# Nanobody design against an ArnR1-like protein

The target was an ArnR1-like winged helix-turn-helix domain-containing protein from Candidatus Marsarchaeota group 2.

Target sequence: MSVKKKRTKLDLYATILEVVRRFDGGARVTKISYGVGMPVDRLRVFLKELEQFGFLVRTTGESRETLYRVTSRGQRYLKTYWQLVGLLEPIDIHD

Starting nanobody, numbered sequentially along its chain: QVQLVESGGGLVQAGGSLRLSCAASGRPIGFYPVAWFRQAPGKEREFVAAVSGSGYTGYADSVKGRFTISRDNAKNTVFLQMNSLKPEDTAVYYCAAKIGLLGLRRPESYDYWGQGTQVTVSS

Predicted complex (target, then binder):
């Protein structure tokens, strides 16, 4: 997937949480990597940060795989971030 | 890669309704924000509505209360229900998708675009 613009960390957190949220039973890291368009090694850094903020938790799936789920705090982050991006729209400093 | 195809456009009398569909292929769009833009002759593309992967929505003031954006991730499709149509709504309607949420109302922030569907509202 082509990325034309540098993504801010706050926008990247929201993107990761949106992908994880799509999987009701939890998301494996490879599915998150696919949805975000980021290699697993790099993604794990952000997943650790999101766990430290309390936006994600890990659980164990039926096949003993690690699954990530969005917490209530993570869902609140997504709602708040949506409101924030709405306030930033649009910023035109050239035309 | 994501390919987007709009459908549901047509000719309708003022006060009428249309429902536009944006079907995605190549990748599931349930992860991504999707927006509708429209372009009337001689004008720039303008934002109409957007929906996030989580289902949060936003609307241009000119369509608020008349248009509803929704998504059906099982069908990999986003819809725009347009009610109480006015001649001023006449335009080619485009759906677009992007990674990330910043810049939802700016056409230049979107990487994937459909070919557009014509909506014509007559008096």
């Amino acid at each position: 997937m082509s990325v034309k613009k540098k993504r801010t960390k706050l926008d990247l957190y929201a993107t990761i949480l949106e992908v994880v949220r799509r999987f009701d039973g939890g998301a494996r890291v490879t599915k998150i990597s696919y949805g975000v368009g980021m290699p697993v090694d790099r993604l794990r850094v952000f997943l650790k940060e999101l766990e430290q903020f309390g936006f994600l938790v890990r659980t164990t799936g039926e096949s003993r795989e690690t699954l990530y789920r969005v917490t209530s705090r993570g869902q609140r982050y997504l709602k708040t971030y949506w409101q924030l991006v709405g306030l930033l729209e649009p910023i035109d400093i050239h035309d | 890669q994501v390919q987007l195809v709009e459908s549901g456009g047509g000719l309708v009398q003022a006060g009428g309704s249309l429902r536009l569909s944006c079907a995605a292929s190549g990748r599931p769009i349930g992860f991504y924000p999707v927006a509708w833009f429209r372009q009337a002759p001689g004008k720039e593309r303008e934002f109409v509505a957007a929906v996030s992967g989580s289902g949060y929505t936003g609307y241009a003031d000119s369509v608020k209360g008349r248009f509803t954006i929704s998504r059906d991730n099982a069908k990999n499709t986003v819809f725009l229900q347009m009610n109480s149509l006015k001649p001023e709504d006449t335009a080619v309607y485009y759906c677009a998708a992007k990674i990330g949420l910043l810049g939802l109302r700016r056409p230049e922030s979107y990487d994937y675009w459909g070919q557009g569907t014509q909506v014509t509202v007559s008096s």

All structures and outcomes described here were computed, and none came from a binding experiment.

## The CDR1 and CDR2 loops

The first variant carried F31D in CDR1, where the binder's Phe31 lay against target Val19, Arg22, Phe23 and Gly35. It came out behind the starting design in the prediction. Asp31 formed a salt bridge with Arg22 but lost Phe23 and Gly35, and the nanobody shifted on the target. The charge pair apparently could not replace the ring's broad packing.

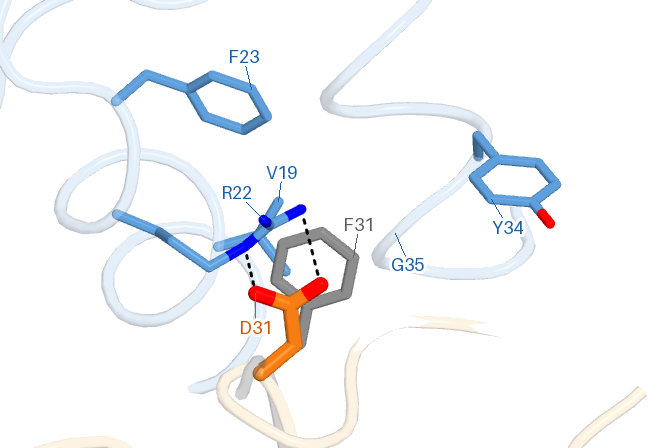
F31D is shown with the old side chain in gray, the new one in orange, and target Val19, Arg22, Phe23 and Gly35 in blue. Dashes in these pictures mark polar contacts in a single prediction; the discussion ignores those that don't recur across predictions.

R27M replaced a CDR1 arginine that rested on target Tyr34 and hydrogen-bonded to its backbone. The variant underperformed badly in silico, with no reliable binding arrangement. Methionine's side chain cannot donate that hydrogen bond, which may explain the loss.

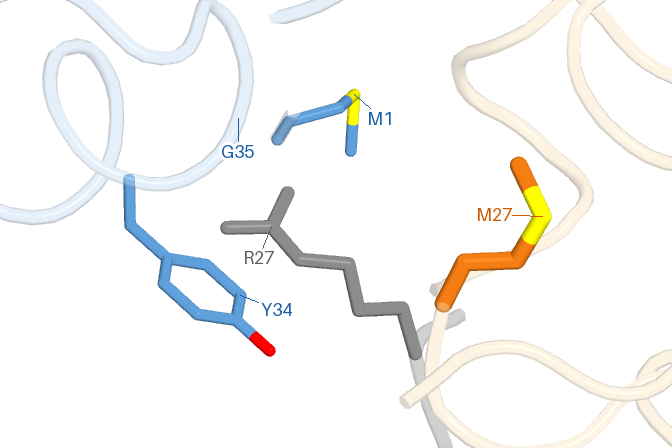
R27M is overlaid on the earlier design's pose, near target Met1, Tyr34 and Gly35.

In CDR2, S52R lengthened a small residue that touched target Trp82. Predicted binding was much weaker, and the nanobody could not be placed with confidence. Arginine probably needed more room than the space beside the tryptophan offered.

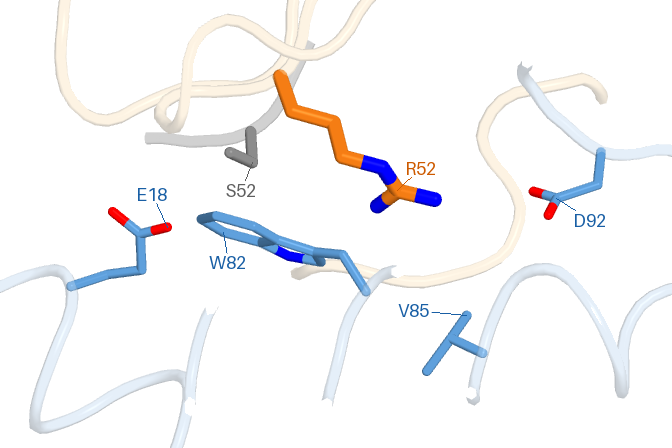
S52R is shown with target Glu18, Trp82, Val85 and Asp92.

G26T altered a CDR1 glycine that only grazed target Tyr34. This variant fell far behind in the prediction and had no dependable pose. So faint a contact did not explain the result, although the loop may have needed glycine's backbone freedom.

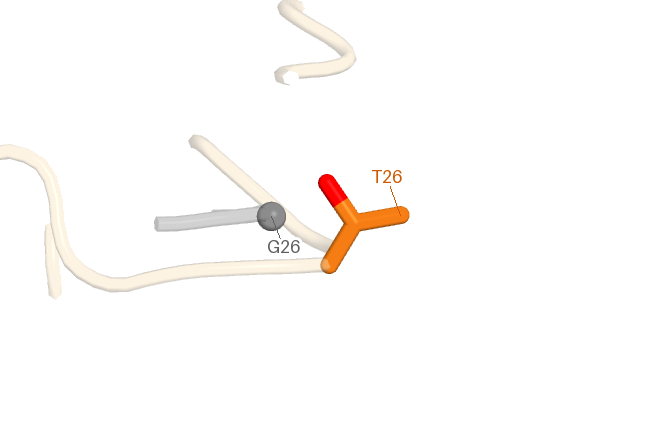
G26T is shown with no target residue close enough to draw.

R27I put a branched side chain in place of the arginine that engaged target Tyr34. It was predicted to bind far more weakly, and its placement was uncertain. Together with the methionine result, this suggested that hydrophobic bulk could not substitute for arginine's reach and polar tip.

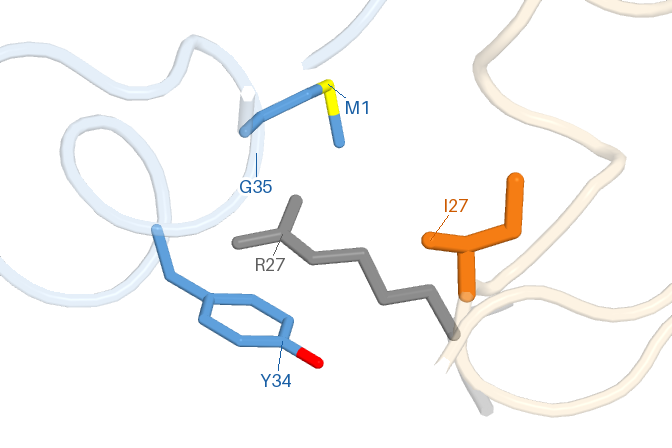
R27I is superimposed on the earlier design's pose, beside target Met1, Tyr34 and Gly35.

## Loops facing the target's helices

L101F changed a CDR3 leucine that sat against target Tyr81 and Trp82 while its backbone hydrogen-bonded to Asp11. The variant outperformed the starting design in silico and became the running best. Phe101 kept those contacts and also reached target Ala14 and Glu18, so the ring probably filled the space between the helices more completely. Nearby, binder Gly103 gained a backbone hydrogen bond to target Glu89, and binder Leu104 met target Val85.

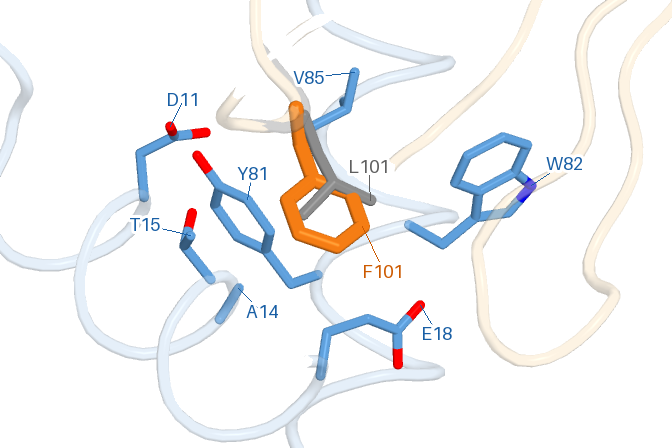
L101F is shown among target Asp11, Ala14, Glu18, Tyr81 and Trp82.

F31D was then tried with Phe101 in place, again removing the ring that covered target Val19, Arg22, Phe23 and Gly35. The prediction put it behind the running best. As before, a salt bridge to Arg22 came at the expense of Phe23 and Gly35, supporting the inference that this patch preferred an aromatic surface.

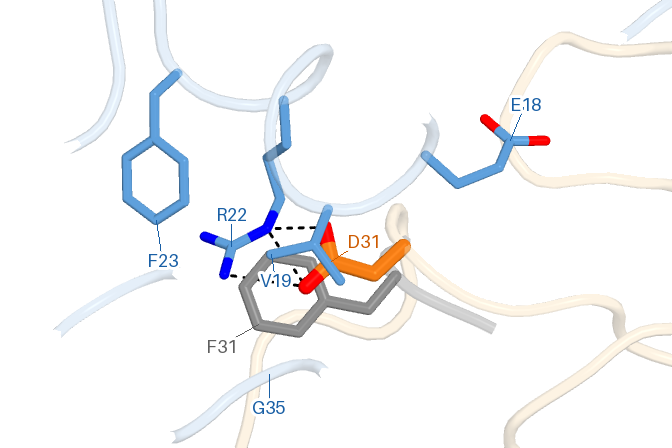
F31D appears beside target Glu18, Val19, Arg22, Phe23 and Gly35.

G103R added a long, charged side chain to the CDR3 glycine whose backbone bonded to target Glu89. Modelled binding weakened sharply, and no trustworthy pose emerged. Despite the nearby acid, arginine may have crowded the interface or distorted the loop.

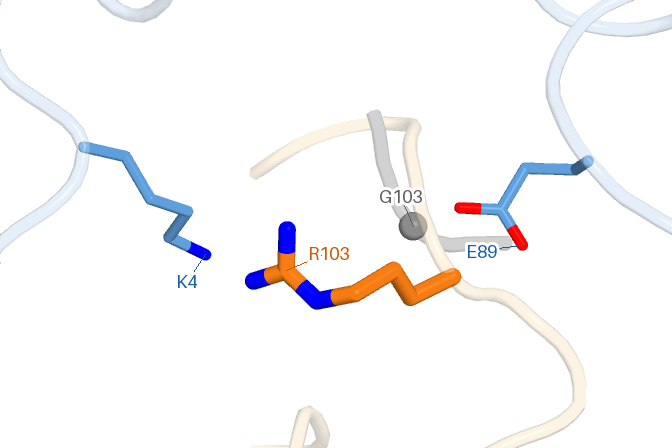
G103R is shown with target Lys4 and Glu89.

G58L replaced a CDR2 glycine that made only marginal contact with target Trp82. This variant came out ahead in the prediction, so the running best now carried L101F and G58L. Leu58 settled against Trp82, plausibly burying more of its hydrophobic ring. Elsewhere, binder Phe31 reached target Tyr34, binder Leu102 reached target Val85, and the backbone of binder Gly53 bonded to target Arg22.

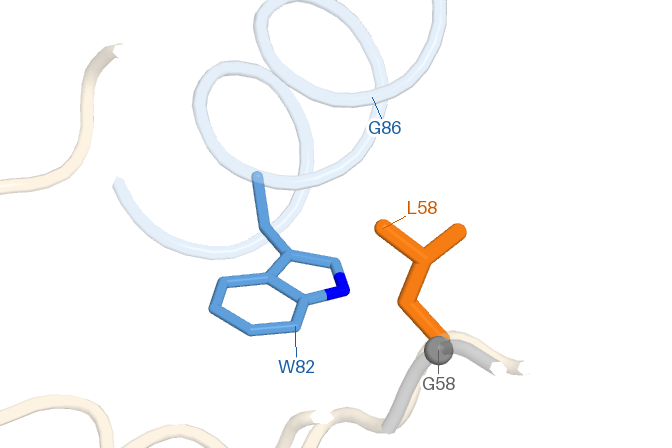
G58L is shown next to target Trp82 and Gly86.

G53L made the same substitution at another CDR2 glycine, whose backbone hydrogen-bonded to target Glu18 and Arg22. It underperformed the running best by a wide margin in silico, leaving the complex poorly defined. A backbone that close to the target probably left no space for leucine.

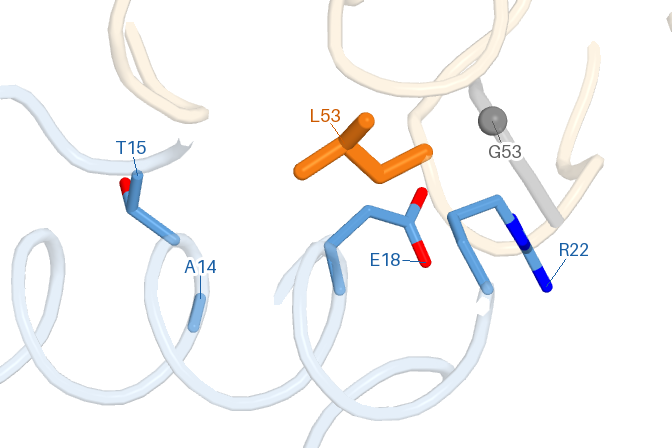
G53L is laid onto the earlier design's pose, with target Ala14, Thr15, Glu18 and Arg22.

## The flanks of CDR1

P33L exchanged a binder proline that leaned on target Trp82. Predicted binding was about the same, and the mutation was not kept. Leu33 also touched Trp82, suggesting that either nonpolar side chain could serve. A hydrogen bond to the backbone of target Gly35 now came from binder Arg27 instead of Tyr32.

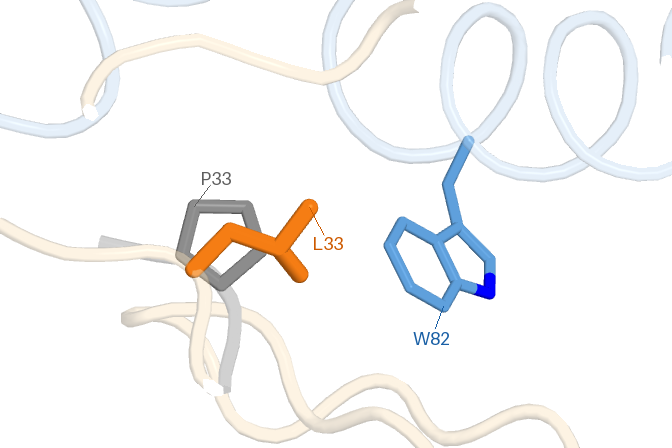
P33L is shown against target Trp82.

G26H placed a ring on the binder glycine that skimmed target Tyr34. The variant was predicted to bind much more weakly and could not be positioned reliably. With threonine and histidine both disfavored, a need for glycine in the loop's shape seemed likelier than a lost contact.

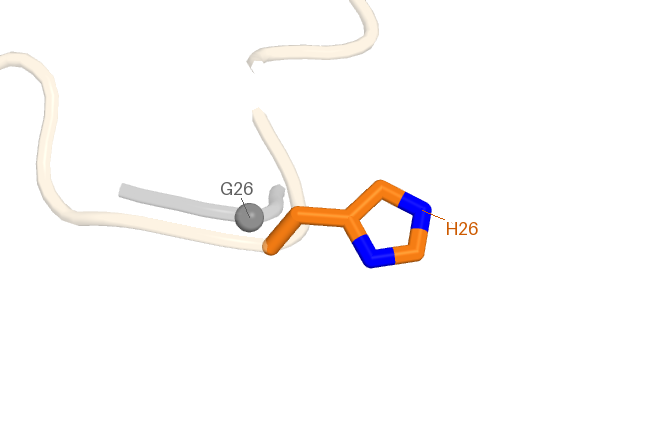
G26H is overlaid on the earlier design's pose, with no target residue near enough to draw.

## Side chains across the three loops

L102Y enlarged a CDR3 leucine that touched target Asp11 and Val85 and bonded to Asp11 through its backbone. It came out roughly level in the prediction, leaving the running best unchanged. Tyr102 retained the backbone bond but lay against target Leu88 instead, apparently an even trade.

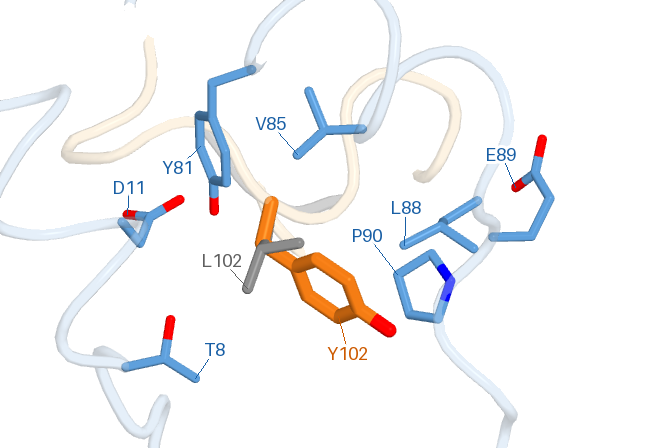
L102Y is shown with target residues including Asp11, Val85 and Leu88.

R106Y replaced a CDR3 arginine that rested against target Pro90. In silico, it underperformed heavily. Tyr106 still touched Pro90, while binder Arg105 lost its bond to the backbone of target Gly86 and binder Phe31 lost target Tyr34. Other contacts were gained, however, and these changes did not clearly explain so large a drop.

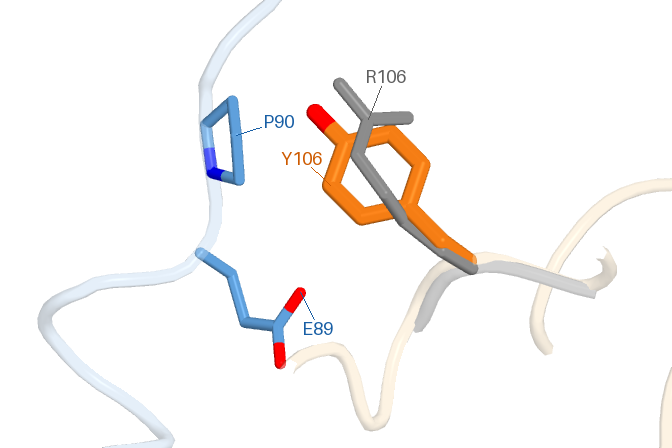
R106Y appears with target Glu89 and Pro90.

T57D introduced an acid at a CDR2 threonine whose backbone hydrogen-bonded to target Trp82. The prediction placed it far behind. That bond survived, although binder Ser109 lost its backbone bond to target Lys5. The contacts offered little explanation; the charge may have been poorly accommodated, or threonine may have supported the local fold.

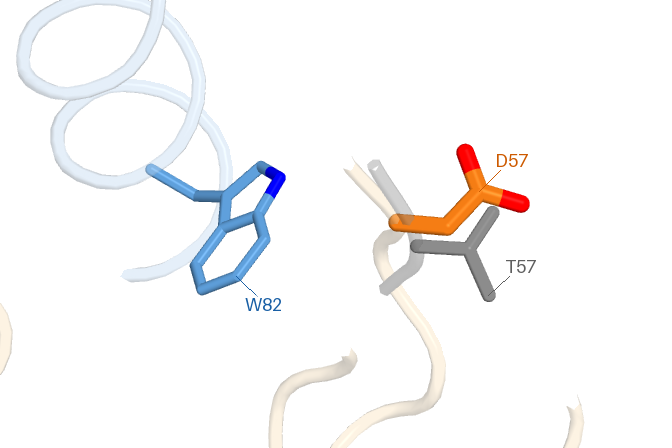
T57D is shown beside target Trp82.

Y32E removed the CDR1 tyrosine that hydrogen-bonded to the backbone of target Gly35. Much weaker binding was predicted. Glu32 found no lasting partner, binder Arg27 lost its bond to target Tyr34, and binder Phe31 lost target Phe23 and Tyr34. Since P33L and L102Y had each lost the Tyr32 bond at no evident cost, the ring's support of the loop may have mattered more than the bond.

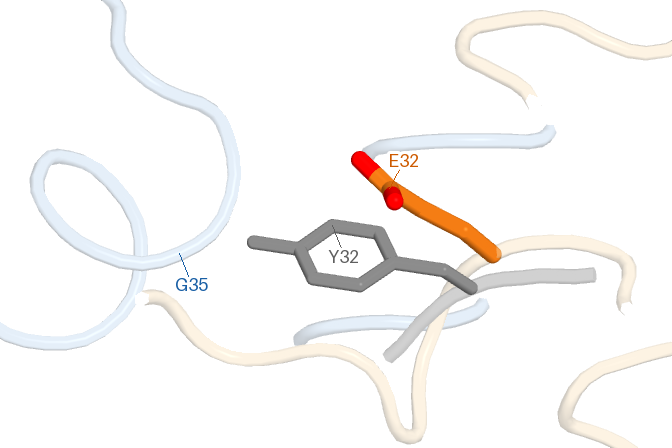
Y32E is shown with target Gly35.

F101M put a flexible chain in place of the CDR3 ring lodged among target Ala14, Glu18, Tyr81 and Trp82. It came out behind in the prediction. Met101 touched the same residues, but binder Gly53 lost its bonds to target Glu18 and Arg22. A rigid, flat ring seemed to fit this site better than either methionine or leucine.

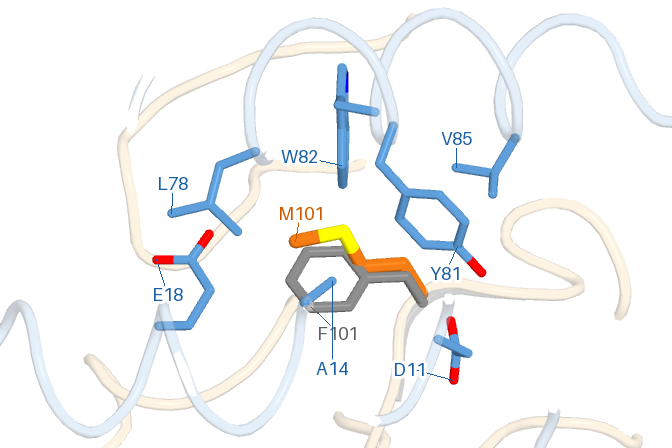
F101M is shown among target Asp11, Ala14, Glu18, Tyr81 and Trp82.

R105K shortened a CDR3 residue that lay along target Glu89 and bonded to the backbone of target Gly86. Predicted binding was essentially unchanged, and the running best kept arginine. Lys105 stayed against Glu89 and bonded to it through its own backbone, which, with the conserved charge, may have offset losing Gly86.

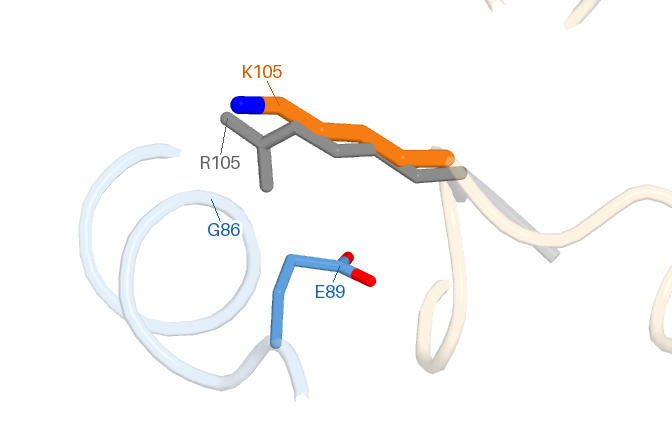
R105K is shown with target Gly86 and Glu89.

## The interface as a whole

The overall best design combined L101F and G58L. It came out far ahead of the starting nanobody in the prediction, with a confidently modelled interface.

Final sequence: QVQLVESGGGLVQAGGSLRLSCAASGRPIGFYPVAWFRQAPGKEREFVAAVSGSGYTLYADSVKGRFTISRDNAKNTVFLQMNSLKPEDTAVYYCAAKIGFLGLRRPESYDYWGQGTQVTVSS

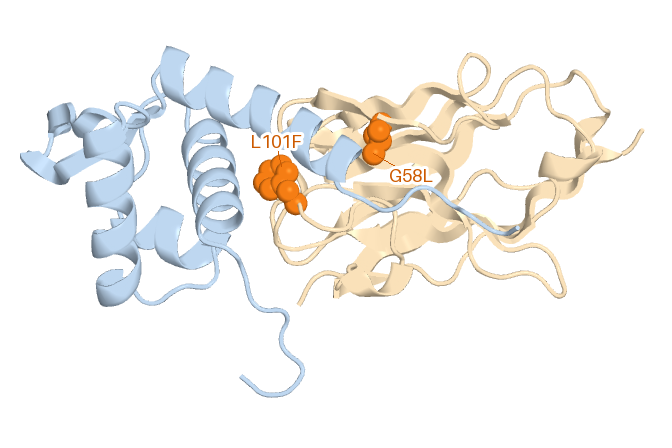
The final complex is shown with the target in pale blue, the binder in pale orange, and binder Leu58 and Phe101 as orange spheres.

The predictions favored hydrophobic coverage around target Trp82, which was surrounded by binder Pro33, Ala50, Ser52, Tyr56, Leu58, Phe101 and Leu104. Within that group, they preferred an aromatic ring at 101, leucine over glycine at 58, and a small side chain at 52. At the patch formed by target Val19, Arg22, Phe23, Tyr34 and Gly35, they favored a binder with arginine at 27 and aromatic rings at 31 and 32.

Binder positions 33, 102 and 105 tolerated the replacements tried, without predicted gain. The changes to avoid, as modelled, were acids at 31, 32 and 57, nonpolar replacements for Arg27, tyrosine in place of Arg106, and added bulk at Gly26, Ser52, Gly53 or Gly103. Larger side chains were favored where they extended nonpolar packing around the target's Trp82 while preserving the loops' close backbone contacts.